Target, a tail assembly chaperone from Corynebacterium: MSAPSYDTIRAARAARLATDPFDPHKHSLMSHTPDGLPGGFLTLPDLGEAQMLAMREGMDLLCRLHDDDLVEEWIGDILTLAQDPETVGLLMVNVIRGIAPVLAARMGTDTHEHARELYRGFAFDAWMKNFNEKEAA

Starting design, a 91-residue minibinder: DELREILREILAAIFSGLASKIKKEYDGVDATVSEDDDEEYIILKLDDGKSTKEIPFNVDKFVKAVKNGDYDEQLKLFQEFMDKIKDFLTQ

Co-folded model of the target and the binder:
């Protein structure tokens, strides 16, 4: 079976986000100034939802690292979903933590072209997997 | 250190893509990515024609935070980096 195309991966992402949308403002907290007065409201995503999204986004990034235009698209998509710097930071830390071991395990063992095909499969599978119902390998 | 090299390459790719996105979305803003001589920092330079800001990301501190399992430090480094970018672009 040939590896999924980038268009197929984009469609899988859109379908997953239509089913499991990400809300960066799901929770509200009241902030305070250093002297204890109310400073306004802060919003943040649900941590578990952010971690699941970061796992999928991390697998998606793996197949893009060789091409600046593909990475630009990816980061643009992250910025659109996150909407603020704190959520970007949350997602990015979890993305990086998830993909570094995969890259370390594969460096020096495969041709770059075969590695990219493998990573496109990982990205597609990550977007298709429904983490909410059961875990699958 | 293999982990440092991997994380540095990932961060460089991401920040290069971010610089390209900034140049396309913010007319009149130039964005470039460089590394210092020791490869301790990745530096995003933003120039809107009126001011210039160099925003460093300390790769060595980030790698140390990853190795130590210091999640709060990992978040702090990324969030401060992104805050400085947003502050420049929205001033």

The site was largely helical. The binder's first helix lay against the target's Glu72 and a hydrophobic surface that included Leu61, Ile75, Ile96 and Leu103, while its third helix followed the target from Pro85 to Arg97. All structures here were computed rather than measured, so every effect on binding is a prediction. Each design was compared with its parent, the best sequence up to that point.

## Design 1: Lys24Asp

Lys24Asp, in the first helix, was predicted to be severely damaging. The lysine had formed a salt bridge with the target's Glu72, and the variant had no reliable binding pose. Aspartate probably turned that attraction into repulsion. The starting design remained the parent.

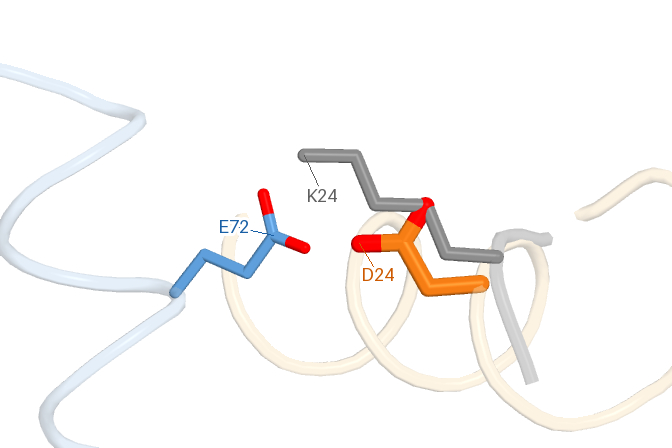
Lys24Asp is overlaid on the parent's pose near the target's Glu72, with the old side chain gray, the new one orange and target residues blue. Throughout, dashed lines are the polar contacts of just the one model drawn; only those that persist from model to model count as bonds in the text.

## Design 2: Ile14Asn/Gln79Ser

The pair Ile14Asn/Gln79Ser badly underperformed in silico and was dropped. In the first helix, Ile14 had nestled against the target's Leu61, Trp74, Met92 and Ile96. In the third, Gln79 had hydrogen-bonded to the backbone of the target's Glu86. Burying a polar asparagine is costly, and serine may be too short for that bond, so either replacement could account for the uncertain pose that resulted.

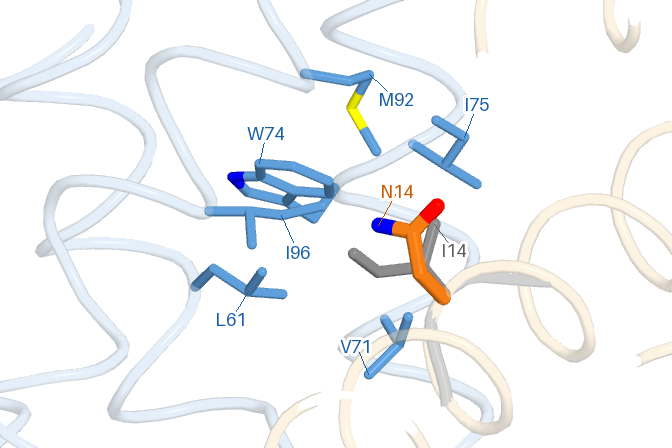
Ile14Asn is overlaid on the parent's pose among the target's Leu61, Trp74, Met92 and Ile96.

## Design 3: Tyr71Phe

With Tyr71Phe, the binder was far less likely to bind, by the model. This third-helix tyrosine had rested on the target's Val93, Asn94 and Arg97 and hydrogen-bonded to Asn94. Phenylalanine preserves the ring and lacks only the hydroxyl, yet the complex could no longer be placed with confidence, suggesting that the hydrogen bond mattered. The tyrosine stayed.

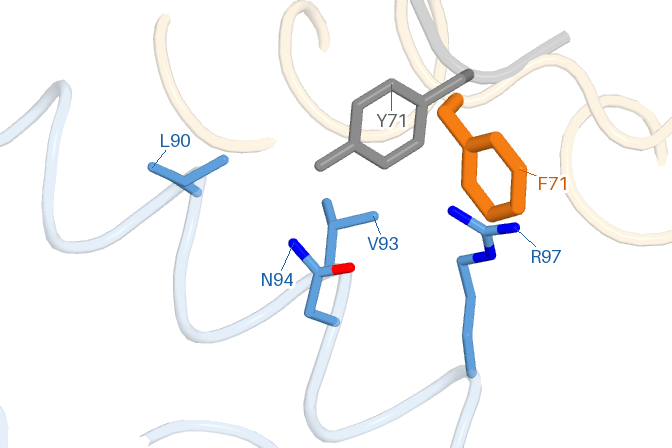
Tyr71Phe is overlaid on the parent's pose beside the target's Val93, Asn94 and Arg97.

## Design 4: Leu11Tyr

Leu11Tyr was much inferior by the score and was discarded. Leu11, in the first helix, had only grazed the target's Ile96, so lost contact hardly explained why the variant lacked a dependable pose. The larger, more polar tyrosine may have crowded the interface or disturbed the binder's own packing.

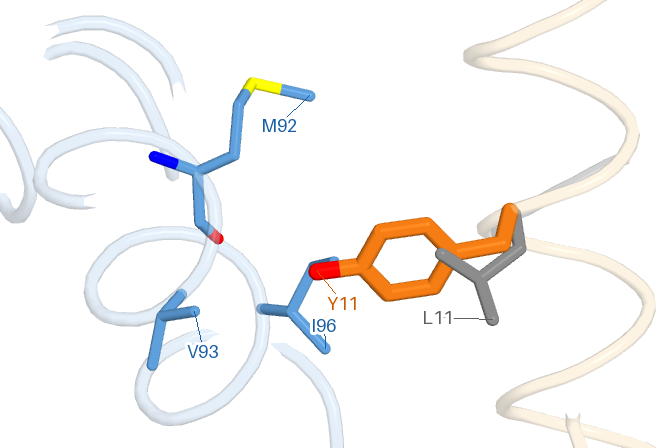
Leu11Tyr is overlaid on the parent's pose near the target's Met92, Val93 and Ile96.

## Design 5: Gly17Asp

The replacement Gly17Asp was expected to hurt greatly. Gly17 sat where the first helix brushed the target's Val71, Glu72 and Ile75. Aspartate would add both bulk and negative charge near that glutamate, which may be why no convincing pose emerged. A residue with little contact can be useful for the room it leaves, and the glycine was retained.

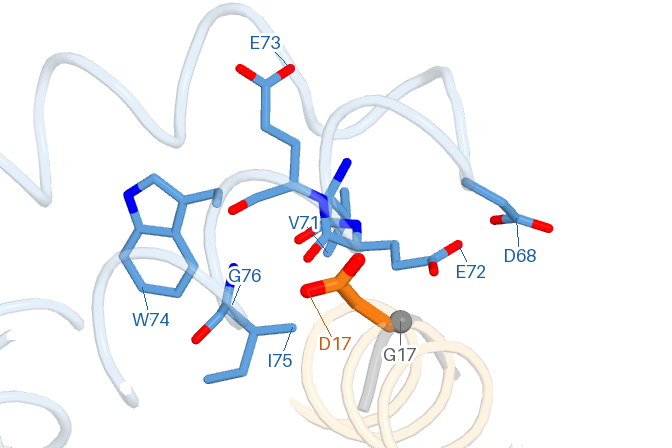
Gly17Asp is overlaid on the parent's pose facing the target's Val71, Glu72 and Ile75.

## Design 6: Met82Tyr

Met82Tyr underperformed the parent by a wide margin in silico and was set aside. From the third helix, methionine had reached the target's Pro85 and Val88, whereas the tyrosine variant's placement was unresolved. A broad, rigid ring may not fit where a slender, flexible chain did.

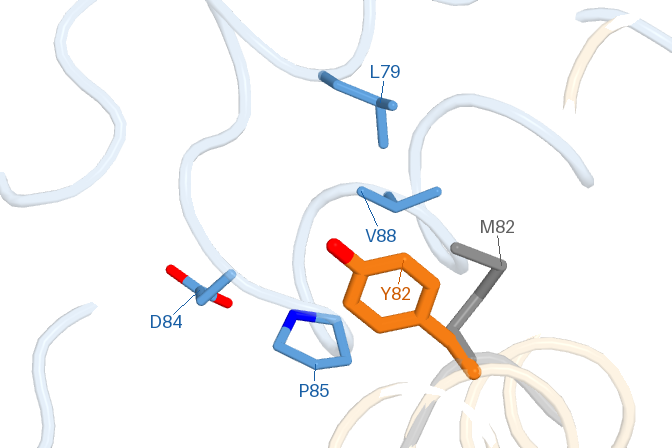
Met82Tyr is overlaid on the parent's pose next to the target's Pro85 and Val88.

## Design 7: Met82Leu

At the same position, Met82Leu was predicted to be highly damaging. Leucine is hydrophobic and close to methionine in size, but it too gave no trustworthy pose. Taken with the tyrosine result, this suggested that the target's Pro85 and Val88 suited an unbranched, adaptable chain, and that hydrophobicity alone was not enough. Methionine was kept.

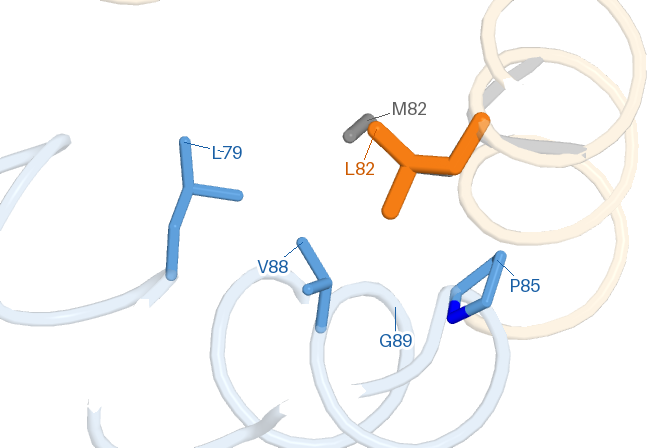
Leu replaces Met82 in an overlay on the parent's pose near the target's Leu79, Pro85 and Val88.

## Design 8: Phe78Lys

Phe78Lys left the binder much less likely to bind, by the model, and went no further. The third-helix ring had covered the target's Met92, Val93 and Ile96. Lysine would trade that broad nonpolar surface for a charge that is costly to bury, a plausible reason why the variant found no clear pose.

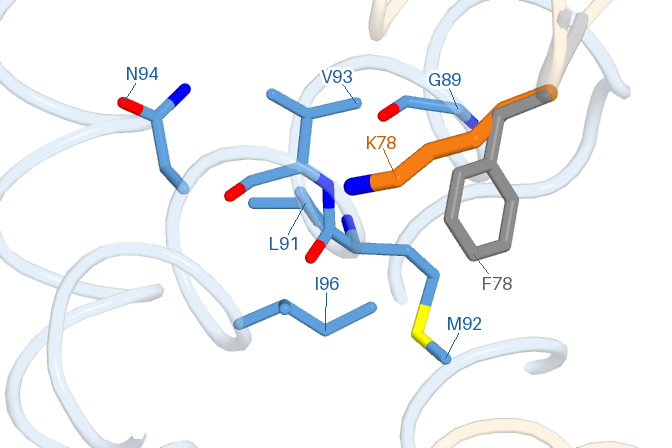
Phe78Lys is overlaid on the parent's pose against the target's Met92, Val93 and Ile96.

## Design 9: Leu75Met

By the score, Leu75Met was far inferior to the parent, which stayed unchanged. Leu75, also in the third helix, had leaned on the target's Leu90 and Val93. Methionine is similarly nonpolar, so the old contacts did little to explain the loss of a reliable pose. Its longer, more mobile chain may have fitted less well than a compact, branched one.

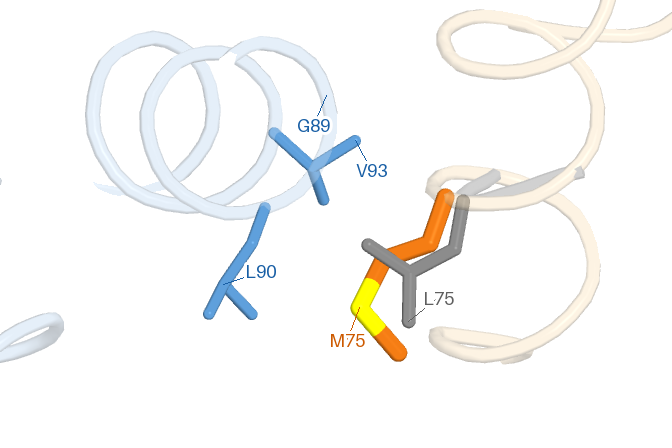
Leu75Met is overlaid on the parent's pose beside the target's Gly89, Leu90 and Val93.

## Design 10: Ile14Asn/Met82Phe

Together, Ile14Asn/Met82Phe were expected to hurt substantially, and neither was kept. The pair altered two nonpolar contacts, that of Ile14 with the target's pocket around Leu61 and Met92, and that of Met82 with the target's Pro85 and Val88. The resulting pose was uncertain. Polarity in the pocket and a rigid ring at position 82 were both plausible causes, but this design could not separate them.

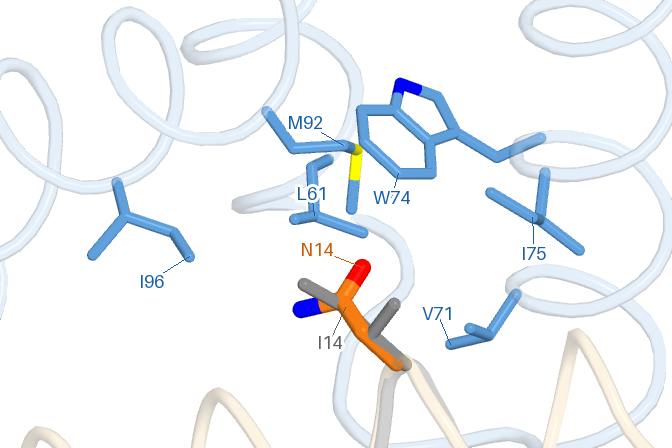
Ile14Asn, from the pairing with Met82Phe, is overlaid on the parent's pose near the target's Leu61, Trp74, Met92 and Ile96.

## Design 11: Phe78Tyr

Phe78Tyr heavily underperformed in silico. It added only a hydroxyl to the ring that had lain on the target's Met92, Val93 and Ile96, yet no credible pose remained. As with lysine, the likely difficulty was a polar group on a closely packed nonpolar surface. The parent kept its phenylalanine.

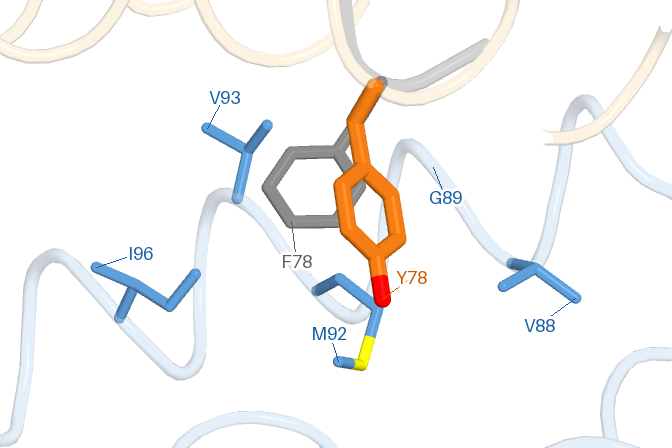
Phe78Tyr is overlaid on the parent's pose by the target's Gly89, Met92, Val93 and Ile96.

## Design 12: Lys21Pro

A large loss in predicted binding followed Lys21Pro, which was rejected. Lysine had stretched along the target's Glu72 and Gly76, while the proline variant could not be positioned reliably. Proline lacks that reach and charge, and with no backbone amide hydrogen it may also have distorted the first helix.

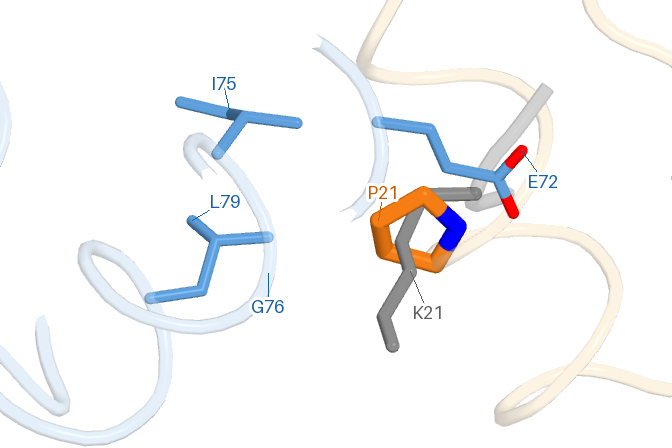
Lys21Pro is overlaid on the parent's pose opposite the target's Glu72, Ile75 and Gly76.

## Design 13: Tyr71Glu

Tyr71Glu proved greatly inferior by the score and was not carried forward. Glutamate might in principle pair with the target's Arg97, but it gave up the ring that had lain across Val93, Asn94 and Arg97, and the pose became doubtful. Since phenylalanine had also fared poorly, this position seemed to need both the ring and its hydroxyl.

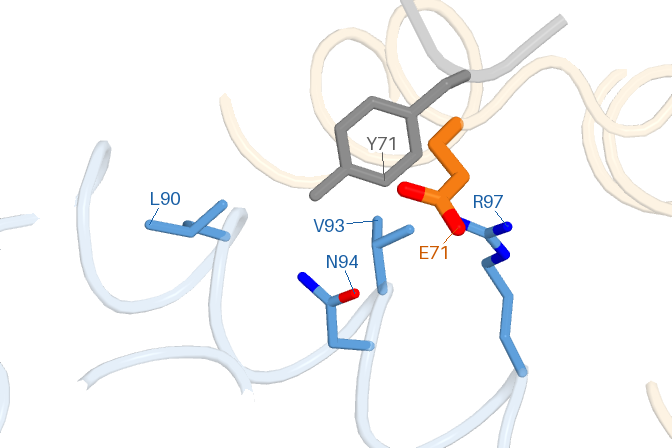
Tyr71Glu is overlaid on the parent's pose near the target's Val93, Asn94 and Arg97.

## Design 14: Phe62Tyr

The model made Phe62Tyr far less likely to bind. Phe62 had extended from the second helix to the target's Ile96, and the variant had no well-defined pose. The added hydroxyl may have been buried without a partner, either against the target or within the binder. The starting design was still the parent.

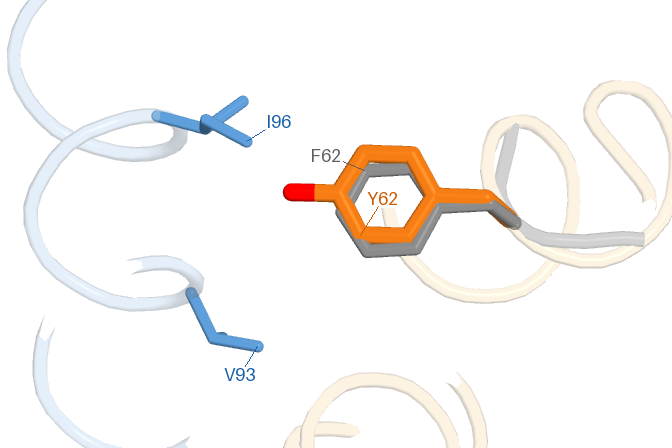
Phe62Tyr is overlaid on the parent's pose close to the target's Val93 and Ile96.

## Design 15: Asp83Lys

Asp83Lys strongly outperformed the starting design in silico and became the parent. In the third helix, aspartate had rested against the target's Pro85, whereas lysine only skimmed it, so direct contacts did not explain the gain. One possibility was longer-range electrostatics: the target's Asp84 and Glu86 flank that proline, and reversing the binder's charge could have eased repulsion without forming a salt bridge.

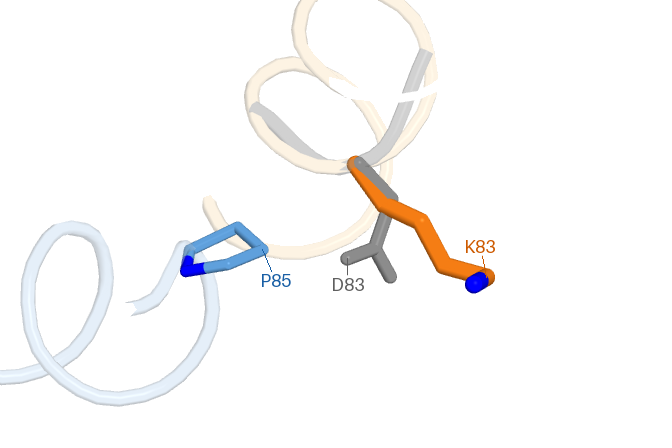
Asp83Lys is shown beside the target's Pro85.

## Design 16: Lys21Arg

Added to the new parent, Lys21Arg was predicted to be advantageous and was carried forward. Arginine kept the lysine's contacts with the target's Glu72 and Gly76 and added a salt bridge to Glu72, probably helped by its longer reach and broad charged tip. Elsewhere, the binder's Ile10 gained contact with the target's Ala100, and the binder's Lys83 settled against the target's Pro85, so the benefit may not have been purely local.

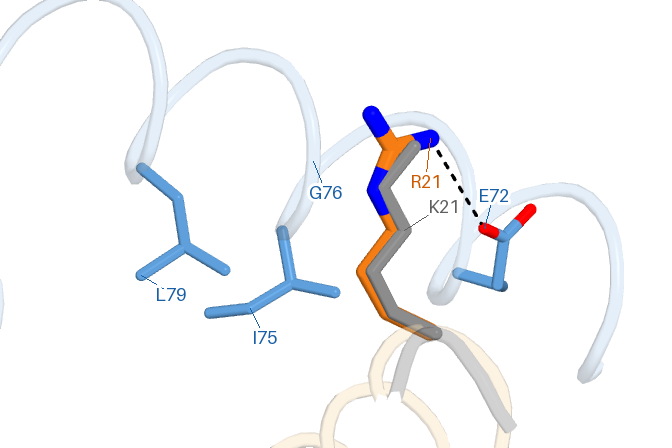
Lys21Arg is shown with the target's Glu72, Ile75, Gly76 and Leu79.

## Design 17: Val66Phe/Leu75Ile

The combination Val66Phe/Leu75Ile was superior by the score and became the next parent. Val66, in the second helix, had made no lasting contact with the target, but phenylalanine reached the target's Arg97, a side chain well suited to lying against an aromatic ring. Ile75 held on to the target's Val93 but lost the leucine's contact with Leu90. The new ring contact could explain the gain, although neither replacement was tested alone and credit belonged to the pair.

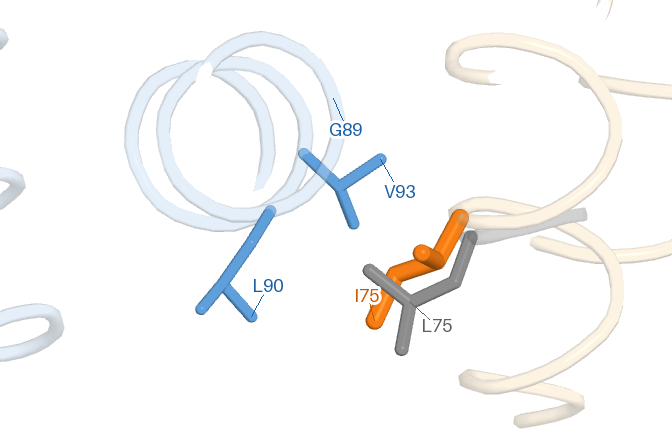
Leu75Ile is shown near the target's Gly89, Leu90 and Val93.

## Design 18: Ser20Ala/Arg21Glu

Ser20Ala/Arg21Glu was expected to hurt, and the parent was retained. In the first helix, alanine touched the target's Glu72 as serine had. Glu21 lay against the target's Glu72, Ile75 and Gly76, but the salt bridge had given way to two negative charges close together. That repulsion was the likelier cause, though a contribution from alanine could not be excluded.

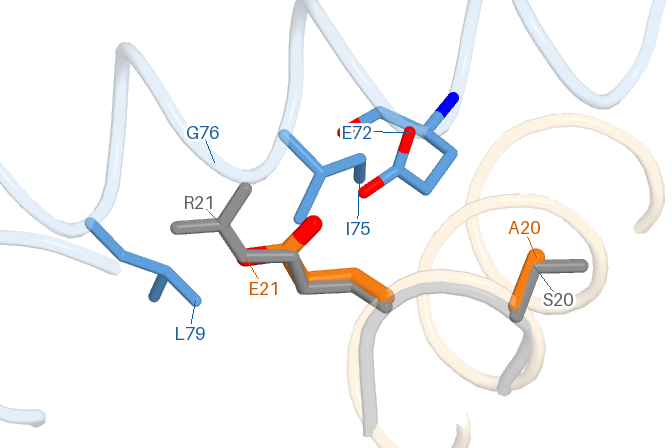
Ser20Ala and Arg21Glu are shown facing the target's Glu72, Ile75 and Gly76.

## The final design and its interface

The best sequence overall was design 17, carrying Lys21Arg/Val66Phe/Leu75Ile/Asp83Lys. It far outperformed the starting design in silico, and its interface was modeled with confidence.

Final design: DELREILREILAAIFSGLASRIKKEYDGVDATVSEDDDEEYIILKLDDGKSTKEIPFNVDKFVKAFKNGDYDEQIKLFQEFMKKIKDFLTQ

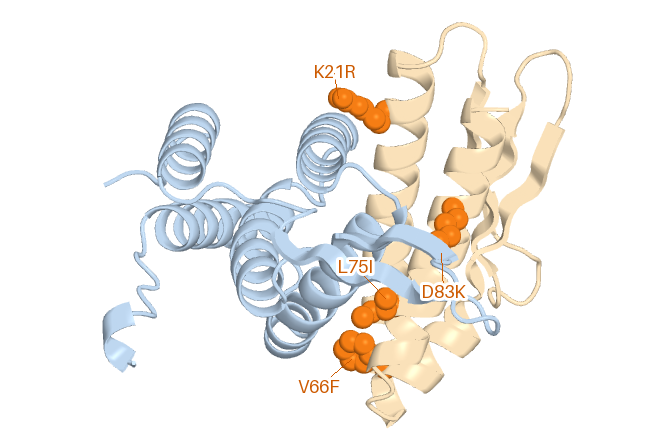
The whole final complex is shown with the target pale blue, the binder pale orange and the side chains that differ from the start as orange spheres.

The predictions favored a nonpolar center to the interface. The binder's Ile6, Ile10 and Ile14 followed the target's hydrophobic surface from Met107 and Leu103 to Met92 and Leu61, although the first two were never varied. The binder's Phe62 and Phe78 met the target's Ile96, and neither tolerated even an added hydroxyl. Shape also appeared to count: methionine was preferred at binder position 82, and leucine at 75, or isoleucine when accompanied by Phe66.

Around that center, the predictions favored specific polar partners. The binder's Arg21 and Lys24 supplied positive charge to the target's Glu72, and Tyr71 offered both a ring and a hydrogen bond to the target's Asn94. The binder's Gln79 bonded to the backbone of the target's Glu86, though its value was never isolated. Lysine was much preferred to aspartate at binder position 83, near the acidic residues flanking the target's Pro85.

By these models, the changes to avoid were acidic side chains facing the target's Glu72, polar groups in the hydrophobic center, proline within the first helix, and replacing the binder's Leu11 or Gly17 with bulkier, more polar residues.